The target is Darcynin 1, a protein from Bacteroidota, and the sequence used may be one domain of it: MKKTYTILILYRATDLWLSLTREERADVFEKELAPLLNKFSKTLNVRLFDSEAFHAETSDFIIVETSELNDYYYFIEHLRDTSLFGKPYIVLNDIIMGLENGFKDFEENEA

Its binding site combines a tyrosine-rich helix with neighbouring strands and loops, mixing nonpolar and charged side chains.

The starting design is a helical minibinder of 73 residues: MTAREQLAIVQQRAQIVRATGDLEDLETIERELKAVAEAVFDDDGDEAEDAYILREIAIERFNVDRLIRRARR

This is the structural model for those sequences.
């Protein structure tokens, strides 16, 4: 039985990203990020979150759910190669990994 | 040598290399981090250990890649 990992990729926008128009930001998404999400869509469940509502030091984050750590690794490799990190438009703050249902797994091991 | 031990060696060198910023040394660290990831995939005994190693590799790779891009401009 494979475990499902939840990975949070936390990052912040740069001034370069903030200077883009809405149309320019959508273009980056459509040309670089969307194809990457499609490439891994069979094994990675990827959700994007906007946290700009919280402050000027706004962090957005990505949640990845997968049981295929290899595909997570290659997704990160490709993500790092995009203009998002290359220009850069965003800077990584942290990656947090966890197991969904960790409490349930603990109870099963005690049985 | 385990993947965890390989990672520790590379991380120790990466601290020194990041301080100097030498492009060739940074590119060597990049290759070494990729080799650690391959070791994880080739000899996979414990998923929690693998997840830890892969997360550490990702952090180091982001840091090194940023410095490589700066050095190439």
């Amino acid at each position: 039985m494979k475990k499902t990992y939840t990975i949070l990729i936390l990052y912040r926008a740069t001034d370069l990203w903030l200077s883009l128009t809405r149309e320019e930001r959508a273009d980056v998404f459509e040309k670089e990020l969307a194809p990457l999400l499609n490439k891994f869509s069979k094994t990675l469940n990827v959700r994007l979150f906007d946290s700009e509502a919280f402050h000027a030091e706004t962090s957005d984050f990505i949640i990845v759910e997968t049981s295929e750590l290899n595909d997570y690794y290659y997704f990160i490799e490709h993500l790092r190669d995009t203009s998002l990190f290359g220009k850069p438009y965003i800077v990584l703050n942290d990656i947090i990994m966890g197991l969904e249902n960790g409490f349930k797994d603990f109870e099963e091991n005690e049985a | 040598m385990t993947a965890r031990e390989q990672l520790a060696i590379v991380q120790q060198r990466a601290q020194i290399v990041r301080a100097t910023g030498d492009l060739e040394d940074l590119e060597t660290i990049e290759r070494e981090l990729k080799a650690v990831a391959e070791a994880v995939f080739d000899d996979d005994g414990d998923e929690a250990e693998d997840a830890y190693i892969l997360r550490e590799i990702a952090i180091e790779r982001f840091n090194v890649d940023r410095l490589i891009r700066r050095a190439r401009r």

Binder helices 2 and 3 face the target. Each round edits the current lead, the best binder so far. All structures and changes in binding described here come from computation, not from measurement.

## Round 1

Q: Binder Ala37 rests on target Tyr73, while binder Arg61 forms a salt bridge with target Glu77 and lies against the like-charged Arg80. What do A37D and R61L do?

A: They are predicted to weaken binding greatly, and no reliable bound arrangement emerges. Pressing a charge against an aromatic ring and removing a salt bridge could each be costly.

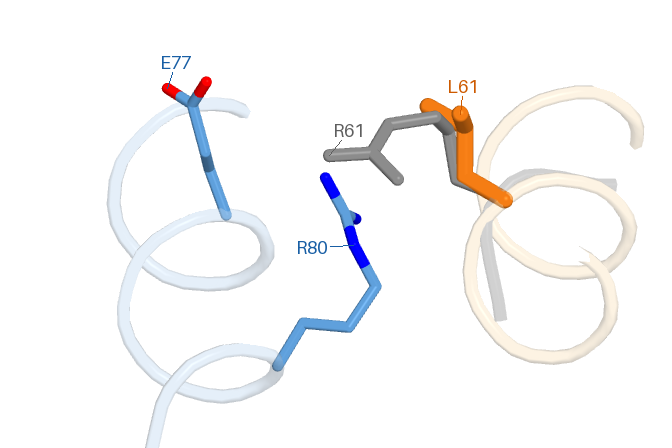
R61L beside target Glu77 and Arg80, with the old side chain gray, the new one orange and target residues blue. Throughout, dashed lines are the polar contacts of just the one model drawn; the discussion ignores those that don't recur across predictions.

## Round 2

Q: Binder Leu54 touches target Leu69 and Tyr73. How does L54V fare?

A: The modelled interface deteriorates. Val54 meets target Tyr72 and Tyr73 but no longer Leu69. Valine is shorter and less suited to helices, so it probably fills this space less well.

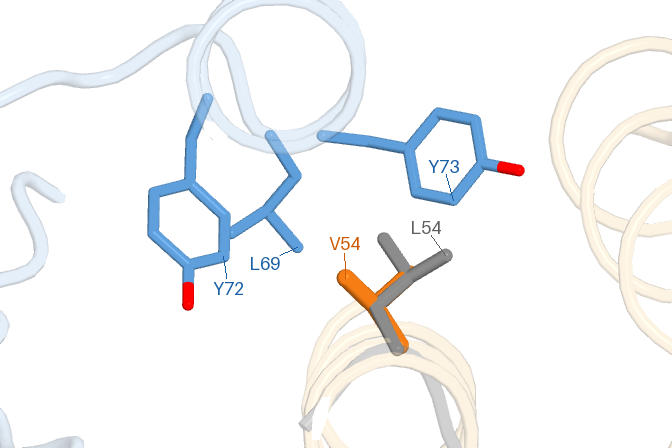
L54V with target Leu69, Tyr72 and Tyr73.

## Round 3

Q: Binder Ala37 contacts target Tyr73. Binder Arg55 pairs with target Asp94, hydrogen-bonds to the Ile95 backbone and lies along Ile95 and Met97. What follows from A37P and R55M?

A: The variant is predicted to bind far more weakly and cannot be placed with confidence. Proline may distort helix 2, and methionine cannot supply arginine's polar bonds.

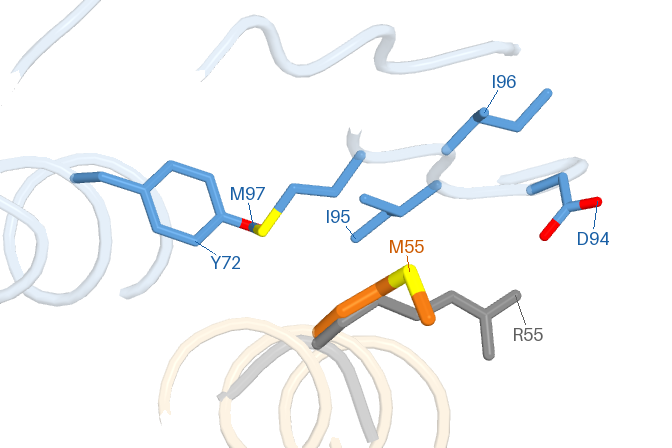
R55M near target Asp94, Ile95 and Met97.

## Round 4

Q: Binder Ala51 sits among target Tyr5, Leu69 and Met97, and binder Asp65 touches target Arg80 near Asp81. What about A51Y with D65L?

A: The result is far inferior by the score, and its placement is uncertain. Tyrosine may be too large for alanine's niche, though the leucine could also contribute.

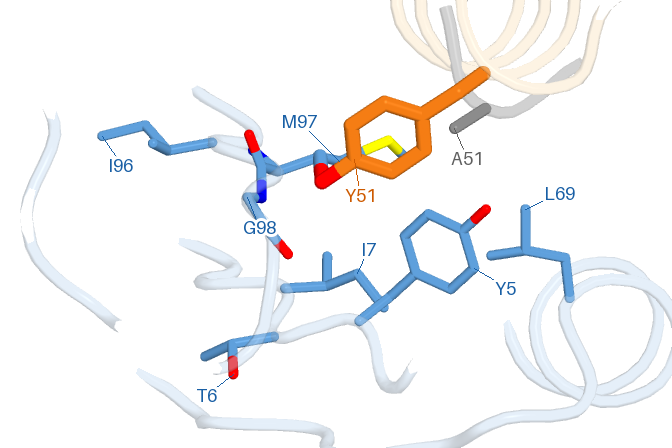
A51Y among target Tyr5, Leu69 and Met97.

## Round 5

Q: Binder Phe41, on helix 2, lies against target Asn70, Tyr73 and Tyr74. What does F41M change?

A: The modelled interface improves, and this variant replaces the starting design as the current lead. Met41 keeps those neighbours and adds a backbone hydrogen bond with target Asn70. Elsewhere, binder Ile57 reaches target Tyr73. A flexible side chain may settle against the tyrosines more easily than a rigid ring.

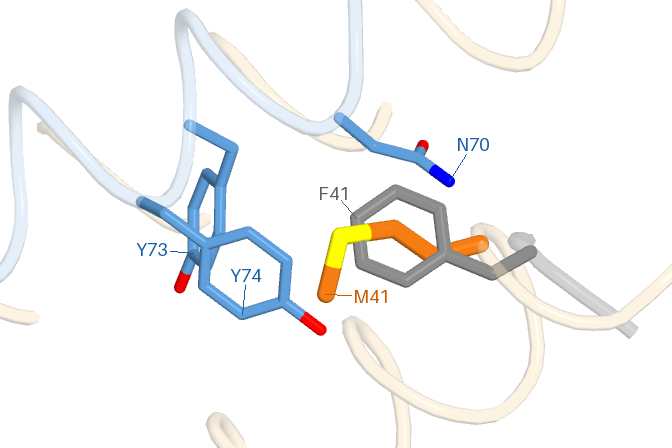
F41M beside target Asn70, Tyr73 and Tyr74.

## Round 6

Q: Binder Glu47 hydrogen-bonds to target Tyr5 and touches Leu69. At the other end of helix 3, binder Arg69 bonds to the target backbone at Arg80 and Phe85. How do E47P and R69I fare?

A: They are predicted to diminish binding. Pro47 only grazes its neighbours, and Ile69 retains just a contact with target Gly86. The lost hydrogen bonds are a plausible cause.

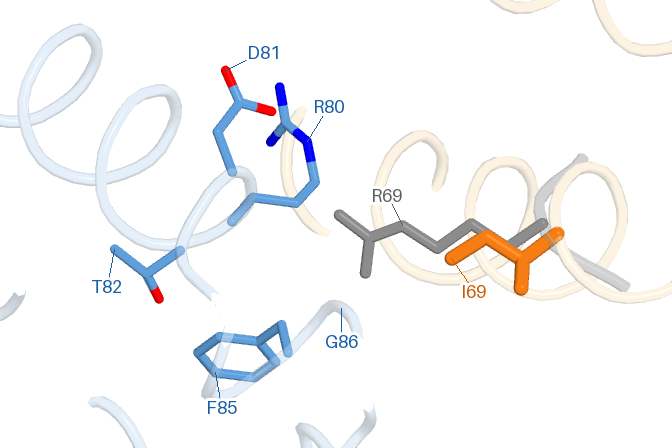
R69I near target Arg80, Phe85 and Gly86.

## Round 7

Q: Binder Arg61 pairs with target Glu77, and binder Phe62 nestles among target Ile76, Arg80, Phe85 and Leu92. What happens with R61F and F62I?

A: The modelled interface deteriorates sharply. Phe61 touches target Glu77 without balancing its charge, while Ile62 keeps the same neighbours but may fill their pocket less fully. A new salt bridge from binder Glu30 to target Arg80 evidently does not compensate.

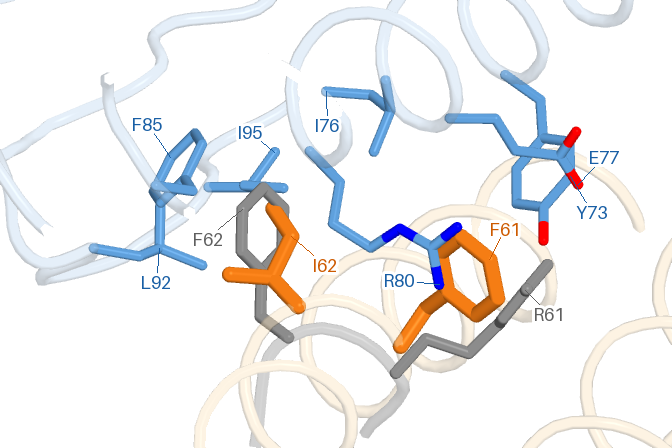
R61F and F62I with target Ile76, Glu77, Arg80, Phe85 and Leu92.

## Round 8

Q: Binder Arg55 and Arg61 form salt bridges with target Asp94 and Glu77, respectively. What is the effect of R55S and R61G?

A: This design is predicted to bind much more weakly. Both small residues scarcely reach the target, and the bridges vanish. Lost packing and charge pairing probably matter, and glycine may also loosen the helix.

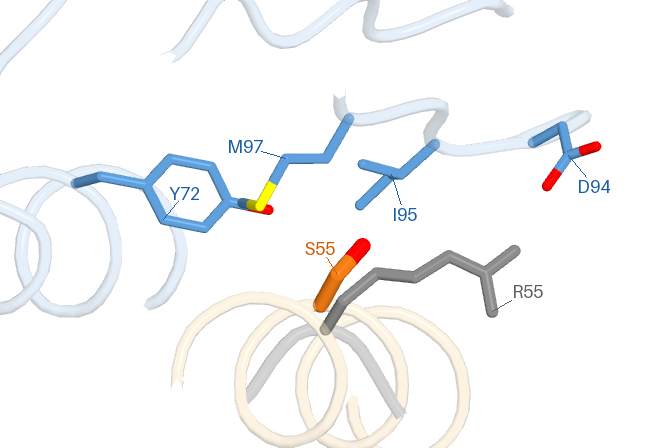
R55S with target Tyr72, Asp94, Ile95 and Met97.

## Round 9

Q: Binder Glu47 bonds to target Tyr5, and binder Arg55 to target Asp94 and Ile95. Where do E47F and R55G take the design?

A: It is far inferior by the score, with no dependable model of the complex. Stripping away the arginine side chain is a likely cause, although the phenylalanine's share is unknown.

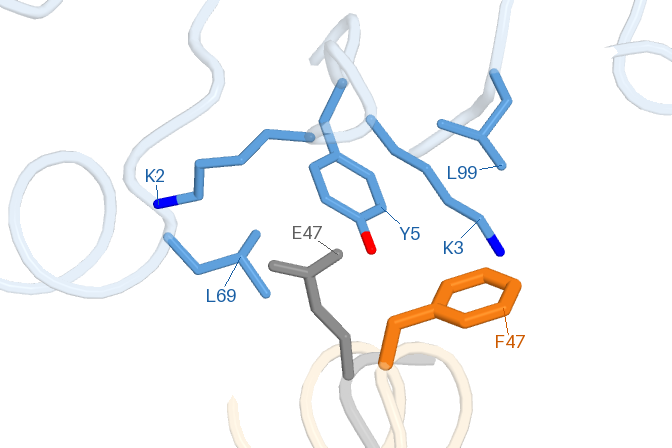
E47F, overlaid on the earlier design's pose, near target Lys3, Tyr5 and Leu69.

## Round 10

Q: Binder Ala58 only brushes target Tyr73, Ile76, Arg80 and Ile95, while binder Arg61 pairs with target Glu77 beside Arg80. What do A58N and R61Q bring?

A: Together they are predicted to strengthen binding, and both enter the current lead. Asn58 hydrogen-bonds to target Tyr72 and touches Ile76, while Gln61 hydrogen-bonds to target Tyr73 and Arg80. Binder Lys34 takes over the bridge to target Glu77. Neutral polar groups may suit this area by bonding without repelling target Arg80, but neither edit can be credited alone.

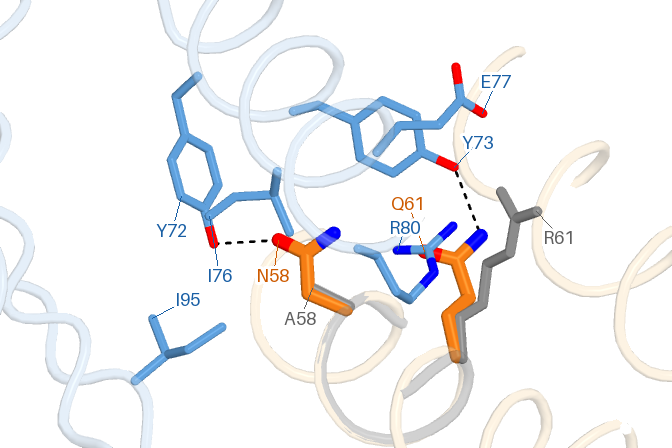
A58N and R61Q with target Tyr72, Tyr73, Ile76, Glu77 and Arg80.

## Round 11

Q: Binder Met41 contacts target Asn70, Tyr73 and Tyr74, and binder Gln61 bonds to target Tyr73 and Arg80. How do M41L and Q61F compare?

A: They are predicted to weaken binding. The packing partners stay, but Phe61 cannot make glutamine's hydrogen bonds, and binder Lys34 loses its salt bridge. These polar losses may explain the decline.

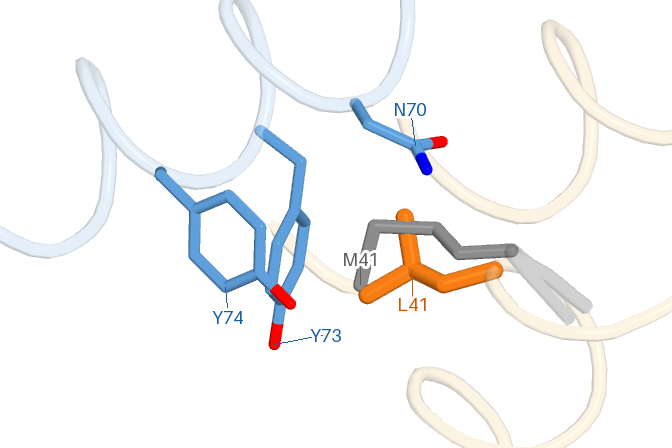
M41L beside target Asn70, Tyr73 and Tyr74.

## Round 12

Q: Binder Glu32, on helix 2, has no lasting contact with the target. What does E32Q do?

A: Predicted binding is essentially unchanged, so the current lead stays. Gln32 also makes no stable contact, which probably explains why removing the charge matters so little.

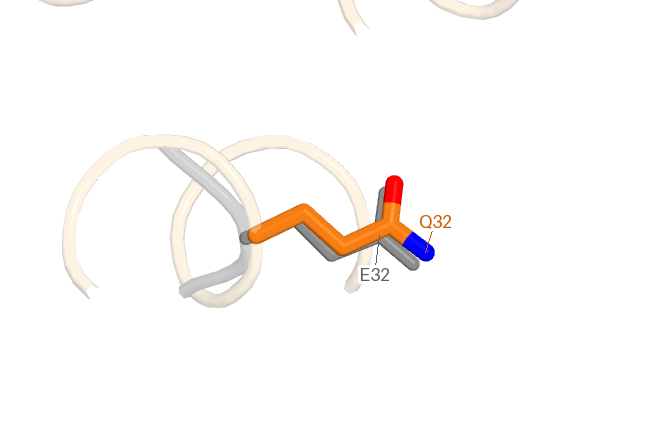
E32Q, with no target residue close enough to draw.

## Round 13

Q: Binder Gln11, on helix 1, is outside the interface. Binder Glu47 touches target Tyr5 and Leu69, and binder Arg69 bonds to the backbone of target Phe85. What comes of Q11E, E47P and R69I?

A: The combination is inferior by the score. Glu11 stays off the target, Pro47 meets target Lys3, Tyr5 and Leu99, and Ile69 lacks the backbone bond. That loss, shared with round 6, may contribute, as may shifted packing along helix 3.

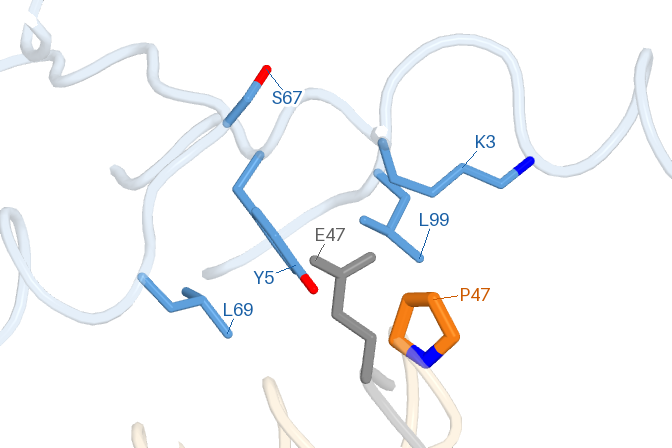
E47P near target Lys3, Tyr5, Leu69 and Leu99.

## Round 14

Q: Binder Gln15 and Glu30 have no consistent target partners, while binder Leu54 now touches only target Tyr73. What results from Q15G, E30Q and L54F?

A: The variant is predicted to bind more tightly and becomes the current lead. Phe54 spans target Leu69 and Tyr73, and binder Ala48 gains a backbone hydrogen bond with target Tyr5. Gln30 skims target Arg80, and Gly15 remains outside the interface. Better filling by the ring is plausible, though these edits are not tested separately.

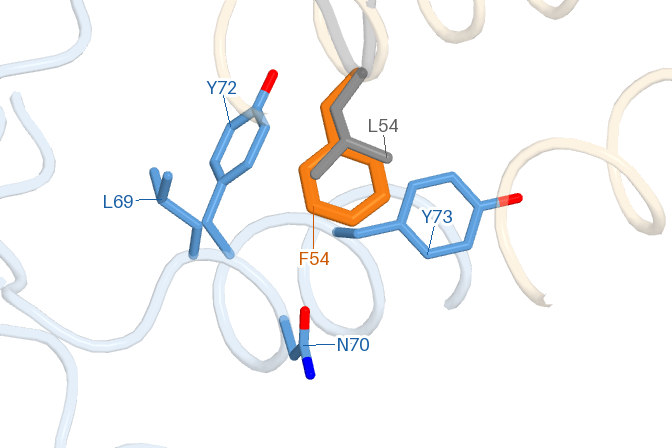
L54F with target Leu69, Asn70, Tyr72 and Tyr73.

## Round 15

Q: Binder Glu47 rests on target Tyr5, and binder Arg55 bonds to target Asp94 and Ile95. What about E47Y with R55K?

A: The modelled interface deteriorates. Tyr47 adds contact with target Lys3 and a backbone hydrogen bond with Tyr5. Lys55 still lies along target Ile95 and Met97 but loses arginine's polar bonds, suggesting that positive charge alone cannot replace its branched, hydrogen-bonding tip.

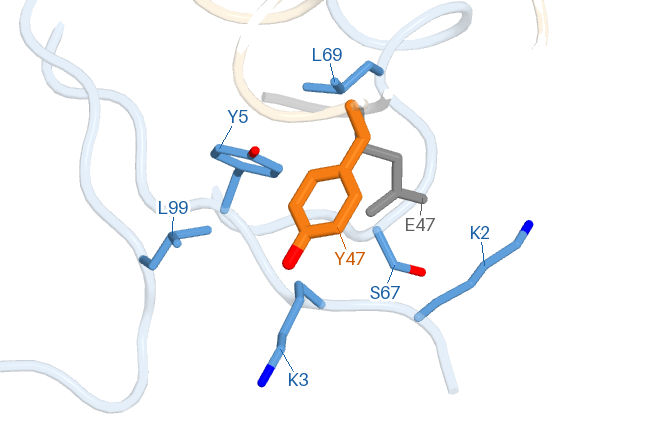
E47Y near target Lys3, Tyr5 and Leu69.

## Round 16

Q: Binder Arg55 engages the target strand at Asp94 and Ile95, while binder Gln61 bonds to target Tyr73 and Arg80. How do R55I and Q61N fare?

A: The pair is predicted to diminish binding. Ile55 touches target Tyr72, Ile95 and Met97, and Asn61 touches target Arg80, but the polar bonds at both positions disappear. Packing seems an inadequate substitute, and asparagine may be too short to bond here.

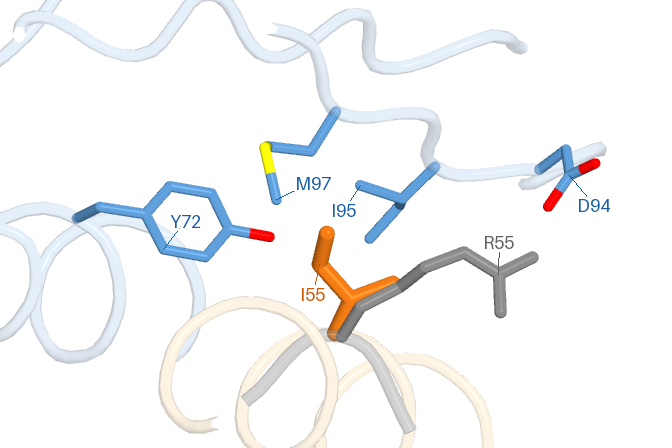
R55I with target Tyr72, Asp94, Ile95 and Met97.

## Round 17

Q: Binder Asn58 bonds to target Tyr72 beside Ile76 and Ile95, and binder Asp65 now forms a salt bridge with target Arg80. What follows from N58Y and D65F?

A: The design is predicted to bind far more weakly, and its position on the target is unresolved. Tyrosine may crowd the centre of the interface, while phenylalanine cannot keep the salt bridge.

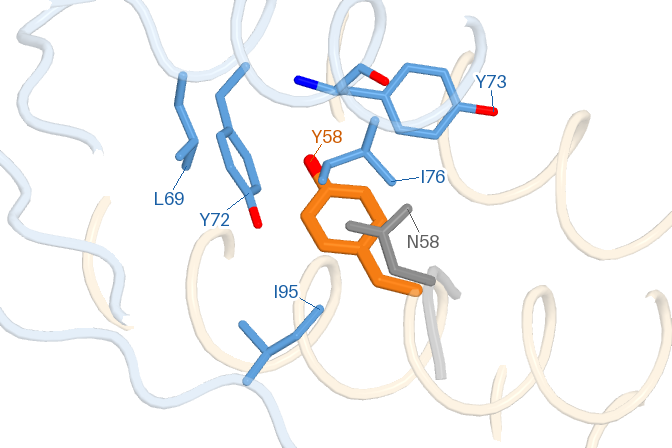
N58Y among target Tyr72, Tyr73, Ile76 and Ile95.

## Round 18

Q: Binder Gln30 lightly touches target Arg80, and binder Glu47 lies against target Tyr5. What do Q30W and E47V do?

A: The modelled interface deteriorates greatly. Trp30 meets target Glu77 and Val47 still touches target Tyr5, but binder Ala48 loses its backbone bond and binder Ala51 parts from target Leu69. The start of helix 3 may sit less well, although these modest shifts do not fully explain so large a drop.

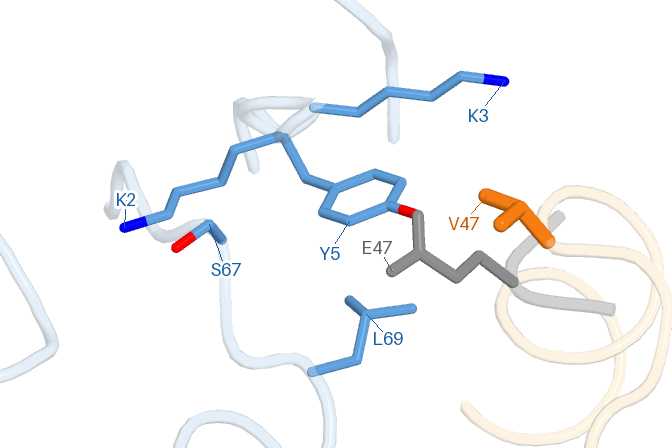
E47V near target Lys3, Tyr5 and Leu69.

## What the predictions favor

The best design is the current lead from round 14: MTAREQLAIVQQRAGIVRATGDLEDLETIQRELKAVAEAVMDDDGDEAEDAYIFREINIEQFNVDRLIRRARR

It carries Q15G, E30Q, F41M, L54F, A58N and R61Q, and is predicted to bind far more tightly than the starting design, with a confidently modelled interface.

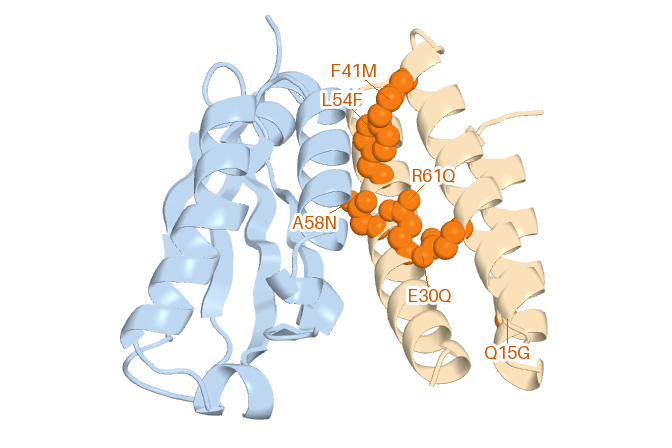
The final complex, with the target pale blue, the binder pale orange and side chains that differ from the start as orange spheres.

The predictions favor nonpolar side chains matched to the available space. Binder Met41 and Phe54 cover the target helix around Tyr73, small Ala37 and Ala51 fit where the binder comes close, and binder Phe62 occupies the patch formed by target Ile76, Phe85 and Leu92. Among the gains, only methionine at 41 is isolated by a single edit, so the other preferences are less certain.

They also favor polar groups with suitable reach. Binder Arg55 engages target Asp94 and the Ile95 backbone, and every variant replacing it is inferior by the score, though each carries another edit. Neutral amides at binder positions 58 and 61 bond to target Tyr72, Tyr73 and Arg80. Around them, binder Lys34 and Asp65 complement target Glu77 and Arg80, while binder Arg69 bonds to the target backbone.

On the binder, the predictions argue against bulky rings at 51 and 58, aspartate or proline at 37, a smaller side chain at 54 or 62, and hydrophobic replacements at 47, 55, 61, 65 and 69.